Engineer: Which surface does this 85-residue minibinder cover on its target, the PRC barrel domain of ribosome maturation factor RimM from Leptospira borgpetersenii serovar Hardjo-bovis?

Target: KDEFYVRDLIGLQAIDEFGKSLNWKLTDIQDNPAHPILVFSKSEEEEILIPFLHVFVGELNLEKKTIVLIQPELWN

Starting binder: MSAEERQRRRALKIARLIAIEHELPTDNLPEVAERILKEVLPKKGKGAIQAVDVLEFMTKLPDEFPMKDEVYIDENGKLRIRERQ

Predicted complex (target, then binder):
């Protein structure tokens, strides 16, 4: 699947490549001249900004409400 | 390992991944990482270099780092993912 309404992606749960939850929820997608930036909330006071590049972002699954992040240790 | 060296390695790893994504030259990435440290790290205050910081640095220099628009948000609010050519 290669297109998604942004509103349908809000709330996706970040998981690693093995399916383990990172406990981060997608709260916003910001437009950017080169690529969208995914905004994840780890807590009320912590946000994690991840560029939507194929080296960082894997499968989006709207049925399971998950989004795979590749090498998530880069954003700790 | 020093905090500065940890940030340099982080910047290098991120820059390498971005370069691979956009099919950019990878042979001068240690120099790119040093430039990122010099220009970006002081602006972070107590924060660490993040992927968005490296990307923003590279996108400000489009002649040096030409990037493909492979993922974008269209005028209808749809996120579009292009396959590589």
């Amino acid at each position: 699947k290669d297109e998604f309404y942004v509103r349908d992606l809000i709330g996706l749960q970040a998981i690693d490549e093995f399916g383990k939850s990172l406990n981060w929820k997608l709260t916003d997608i910001q437009d950017n001249p080169a690529h969208p930036i995914l905004v994840f909330s780890k807590s009320e006071e912590e946000e994690i900004l991840i560029p939507f590049l194929h080296v960082f972002v894997g499968e989006l699954n709207l049925e399971k409400k998950t989004i795979v992040l590749i090498q998530p240790e880069l954003w700790n | 390992m020093s905090a500065e060296e940890r940030q340099r390695r982080r910047a290098l790893k991120i820059a390498r991944l971005i370069a691979i994504e956009h099919e950019l030259p990878t042979d001068n990435l240690p120099e790119v990482a040093e430039r990122i440290l010099k220009e970006v790290l002081p602006k972070k205050g107590k924060g660490a270099i993040q992927a968005v910081d490296v990307l923003e640095f590279m996108t400000k220099l489009p002649d040096e780092f030409p990037m493909k628009d492979e993922v974008y948000i269209d005028e209808n609010g749809k996120l579009r993912i292009r396959e590589r050519q």

Analyst: It covers an exposed strand near the target's N-terminus, the loop around His35, a largely hydrophobic stretch from Leu49 to Phe56, and a short C-terminal helix. The binder pairs its second strand with that exposed strand and lays its first and third helices over much of the rest. All structures and outcomes here come from computation, not measurement.

Engineer: Which direction does binding move with A48R/E56L?

Analyst: Sharply upward in the prediction, so this mutant becomes the running best. Neither original residue has a steady target contact. Now binder Arg48, in a loop, hydrogen-bonds to the backbone of target Asn76, while Leu56 in helix 3 grazes target Asn32. Binder Arg82 also gains a backbone hydrogen bond to target His54. Arginine's reach plausibly helps, but the two changes share the credit.

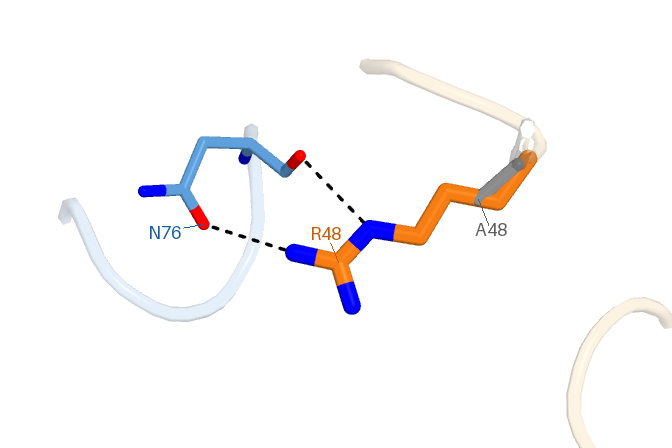
A48R beside target Asn76, with the old side chain gray, the new one orange and the target's residues blue. Each close-up shows one of several predicted models, with close polar atoms joined by dashes; a bond that most other predictions lack is treated as absent in the text.

Engineer: Does H22F/R84E leave binding unchanged?

Analyst: No, predicted binding goes down. In binder helix 1, His22 hydrogen-bonds to target His35, whereas Phe22 rests against target Leu53. The binder's loop residue Arg84 lies against target His54, and Glu84 finds no lasting partner. Binder Ile81 also loses its backbone bond to target Asp2. Either change could be responsible.

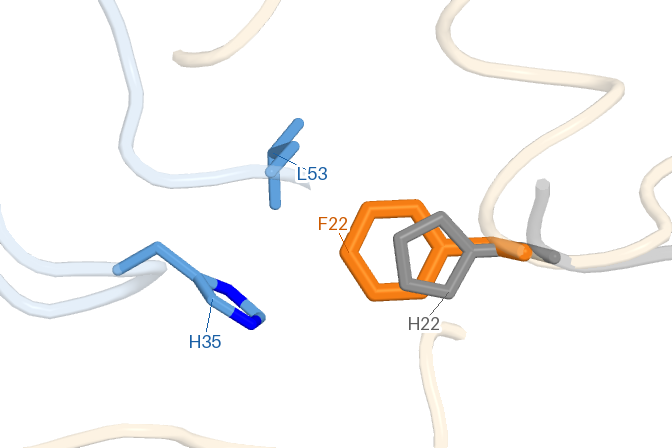
H22F with target His35 and Leu53.

Engineer: Would I81V tighten or loosen the grip on the target?

Analyst: Loosen it, the model says. Ile81, in binder strand 2, pairs its backbone with target Asp2 and packs against that residue, Phe4 and Phe52. Valine holds none of these contacts steadily. It is only one carbon smaller, which suggests that isoleucine's extra reach helps seat this end of the strand.

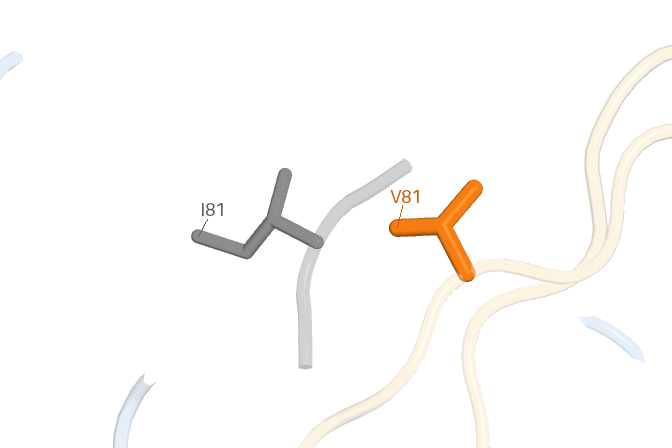
I81V, with the old binder laid onto the new pose.

Engineer: Which way does binding go with A51E/V71I?

Analyst: Downward, as computed. Ala51 in binder helix 3 nestles among target Pro51, Phe56 and Trp75. Glutamate loses the tryptophan and brings a charge into hydrophobic surroundings. In binder strand 1, Ile71 keeps valine's contacts with target Pro36 and Phe52 and adds His54, which binder Arg84 releases. The charge is a plausible culprit, though it is not tested alone.

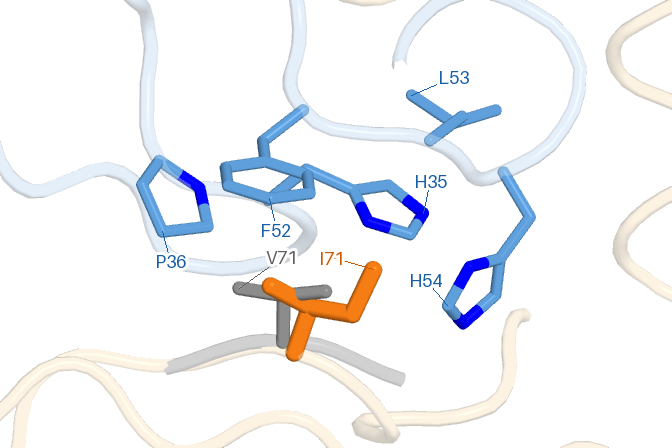
V71I among target His35, Pro36, Phe52, Leu53 and His54.

Engineer: Is binding the same after E21D/E70D?

Analyst: No, it is predicted to fall. Glu21 in binder helix 1 lies along target Leu53, His54 and Val55, hydrogen-bonding to the backbone of the last two. Aspartate keeps only the packing against Val55, probably because it is too short to make those bonds. Binder loop position 70 skims target His35 and His54 either way, so the contacts point to position 21 without proving it.

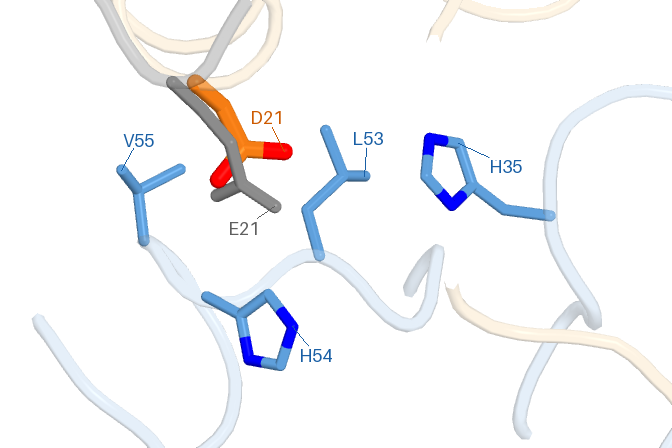
E21D with target His35, Leu53, His54 and Val55.

Engineer: Would L55P strengthen or weaken the hold?

Analyst: Weaken it greatly, by prediction. Leu55 in binder helix 3 sits against target His35 and Pro51. Proline has no stable contact, and the binder adopts a different pose. Lacking a backbone amide hydrogen, proline likely distorts the helix as well.

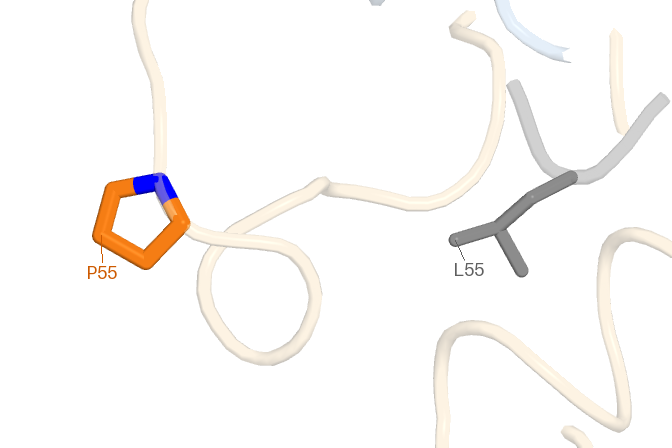
L55P, with the old binder superimposed on the new pose.

Engineer: Where does H22Y/V52T take binding?

Analyst: Far downward in the model. Binder Tyr22 retains the hydrogen bond to target His35 and adds packing against Leu53. Thr52 in binder helix 3 touches target Ile37, Leu49 and Pro51, just as valine does. These local contacts don't explain the drop. A hydroxyl in that greasy patch may be costly, as may the loss of binder Ile81's backbone bond to target Asp2.

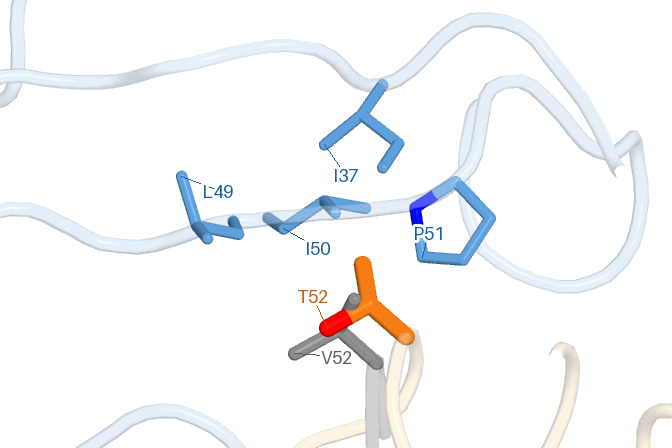
V52T against target Ile37, Leu49, Ile50 and Pro51.

Engineer: Does T59V leave binding unchanged?

Analyst: Yes, predicted binding is about the same, and the running best keeps Thr59. This helix 3 residue touches target Ala34, while valine touches neighbouring Pro33. The side chains are similar in shape, and the trade looks even.

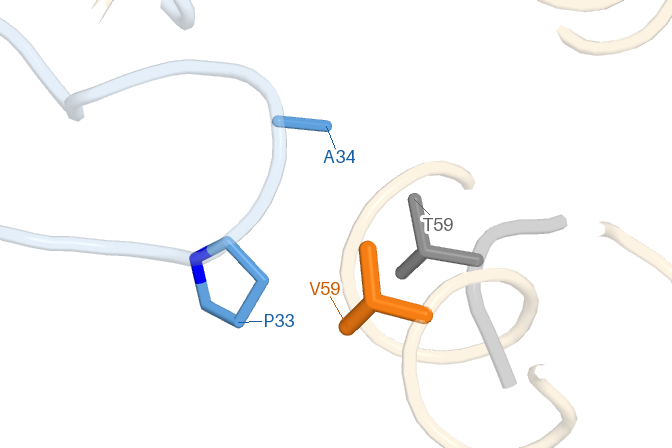
T59V beside target Pro33 and Ala34.

Engineer: Would Y72F tighten or loosen the grip?

Analyst: It is expected to loosen it. At this position in binder strand 1, both rings only brush target Pro36. The contacts don't reveal why removing the hydroxyl matters.

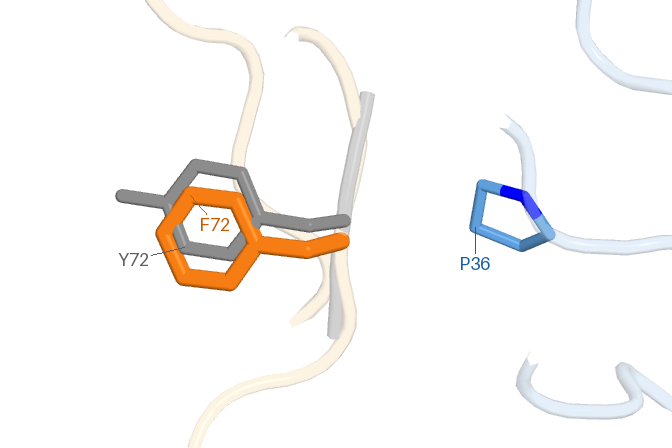
Y72F near target Pro36.

Engineer: Which direction does binding move with L79I?

Analyst: Steeply downward, as modelled. Leu79 in binder strand 2 packs against target Leu9, Pro36 and Phe52. Isoleucine keeps Phe52 and the backbone bond to target Phe4, but swaps the other two for Val6. Nearby, binder Ile81 loses its backbone bond to target Asp2. Branching closer to the backbone probably fits this pocket poorly and unsettles the strand.

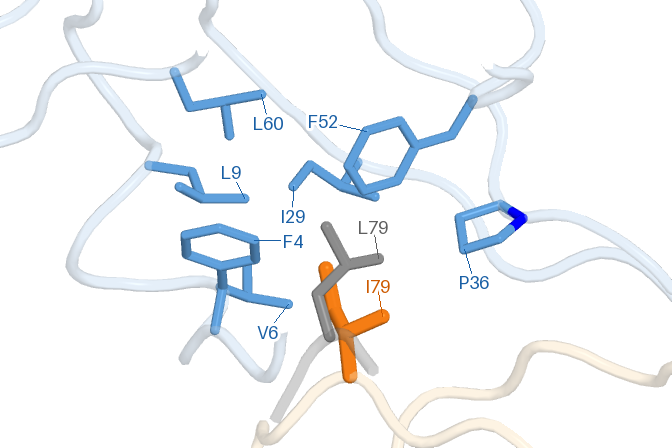
L79I among target Phe4, Val6, Leu9, Ile29, Pro36, Phe52 and Leu60.

Engineer: Does binding stay level with R10T/E70F?

Analyst: No, computed binding drops. Arg10 in binder helix 1 hydrogen-bonds to the backbone of target Leu74, and the much shorter threonine makes no steady contact. Binder Glu70 skims target His35 and His54, while Phe70 skims only His54. The lost bond may matter, but so may the new ring.

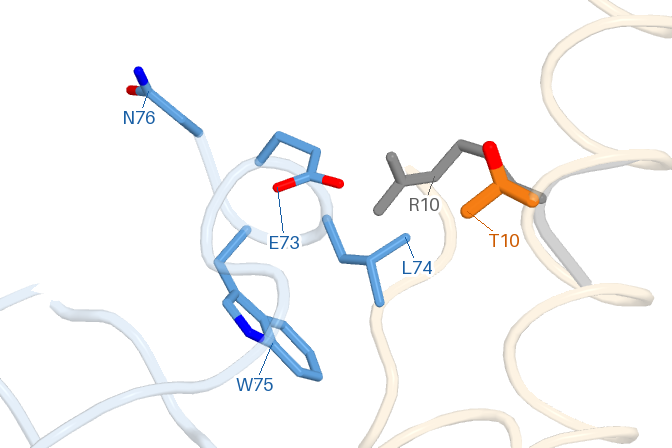
R10T with target Glu73, Leu74, Trp75 and Asn76.

Engineer: Would E21R/V52W make the grip tighter or looser?

Analyst: Much looser, by prediction. The mutant cannot be placed reliably on the target, so its contacts are unknown. Arginine could hardly accept the hydrogen bonds that binder Glu21 takes from the backbone of target His54 and Val55. Tryptophan may also overfill binder Val52's place against target Ile37, Leu49 and Pro51.

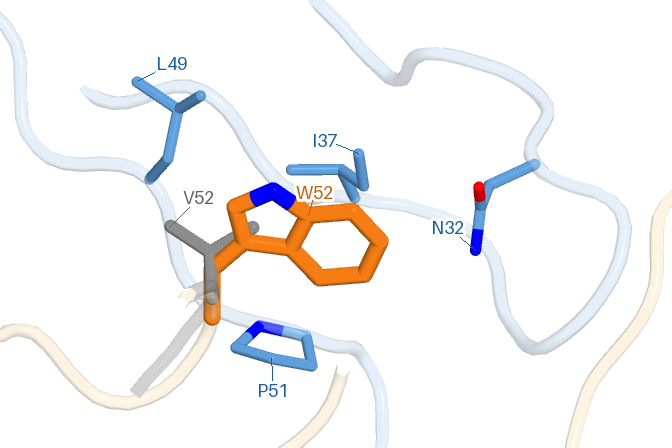
V52W with target Asn32, Ile37, Leu49 and Pro51.

Engineer: Which way does L55H move binding?

Analyst: Upward in the prediction, and it joins A48R/E56L in the running best. Binder Leu55 only packs against target His35 and Pro51. Histidine keeps Pro51 and hydrogen-bonds to target Asn32 and the backbone of Ala34 and His35. Its ring seems to suit a spot where a hydrophobic surface meets a polar loop. Elsewhere, binder Ala51 gains a backbone bond to target Leu74, though binder His22 loses its bond to target His35.

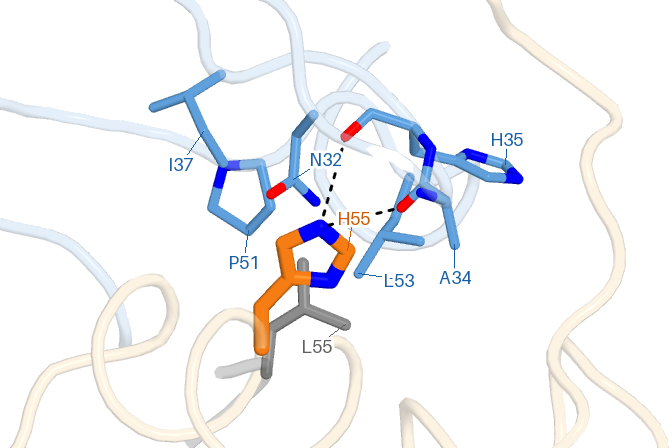
L55H among target Asn32, Ala34, His35, Ile37, Pro51 and Leu53.

Engineer: Does R48A/H55L leave binding unchanged?

Analyst: No, modelled binding falls a long way. Both binder positions return to their starting residues. Ala48 loses the bond to target Asn76, and Leu55 packs against target His35 and Pro51 without histidine's hydrogen bonds. Binder Leu56 is still present, so it apparently cannot sustain the gains alone.

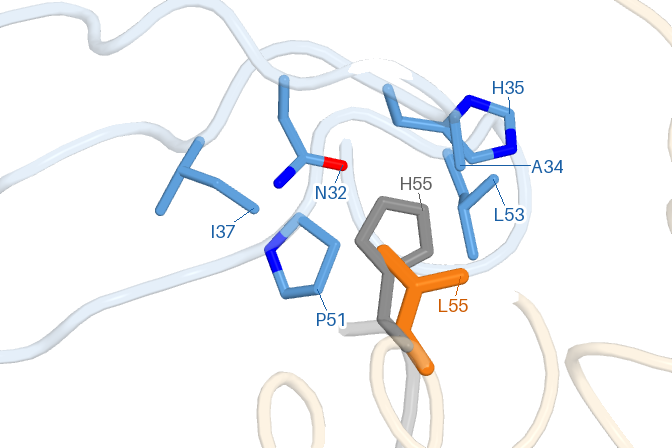
H55L among target Asn32, Ala34, His35, Ile37, Pro51 and Leu53.

Engineer: Would V52F/Y72M tighten or loosen the hold?

Analyst: Loosen it considerably, the prediction says. Binder Phe52 touches target Ile37 and Leu49 as valine does, and Met72 gives up tyrosine's faint contact with target Pro36. Binder His55 loses its three hydrogen bonds to the target loop, gaining a different one to His35. The larger ring may displace that histidine, one helical turn away, though position 72 could contribute too.

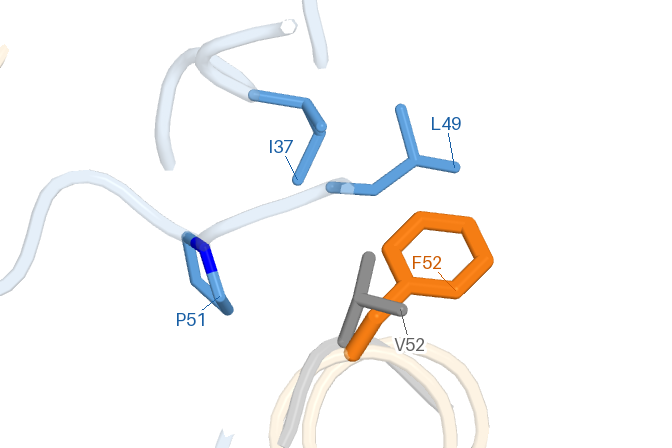
V52F against target Ile37, Leu49 and Pro51.

Engineer: Which direction does binding move with L56A/R80Q?

Analyst: Far downward, as computed, and no trustworthy pose emerges. In the running best, binder Leu56 leans on target Ile37, and Arg80 in strand 2 forms a salt bridge with target Glu3. Alanine would shrink the first contact and glutamine would remove the charge pairing, but their shares can't be separated.

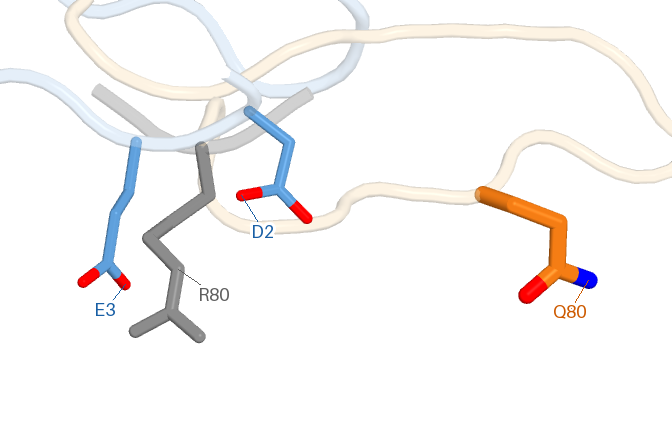
R80Q near target Asp2 and Glu3, with the mutant laid onto the earlier design's pose.

Engineer: Which design is best overall?

Analyst: The one carrying A48R/L55H/E56L. It is predicted to bind far better than the start, and its interface is modelled with confidence.

Final binder: MSAEERQRRRALKIARLIAIEHELPTDNLPEVAERILKEVLPKKGKGRIQAVDVHLFMTKLPDEFPMKDEVYIDENGKLRIRERQ

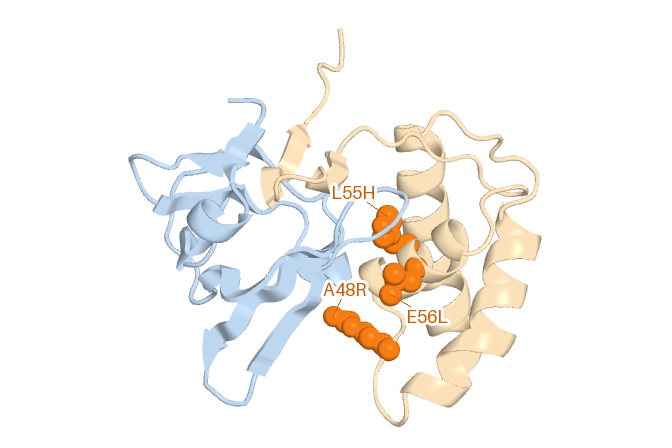
The whole final complex, with the target pale blue, the binder pale orange and the side chains that differ from the start as orange spheres.

Engineer: So what does this target want from a binder?

Analyst: The predictions favor closely fitted hydrophobic side chains surrounded by hydrogen bonds to the target's backbone. Binder strand 2 pairs with target Asp2, Phe4 and Val6 and prefers leucine at 79 and isoleucine at 81, where even close relatives fare worse. Binder position 55 favors histidine, which both packs and hydrogen-bonds, and 72 favors tyrosine over phenylalanine for reasons that remain unclear.

Paired changes give less certain support to the rest of the binder: long arginines at 10 and 48 to reach the target's C-terminal backbone, glutamate at 21 for the backbone of target His54 and Val55, and arginine at 80 opposite target Glu3. Helix 3 appears best with small nonpolar residues at 51 and 52 and leucine at 56. The predictions argue against proline at 55 and, more tentatively, against charge at 51, a polar or bulky residue at 52, and a shorter or positively charged side chain at 21.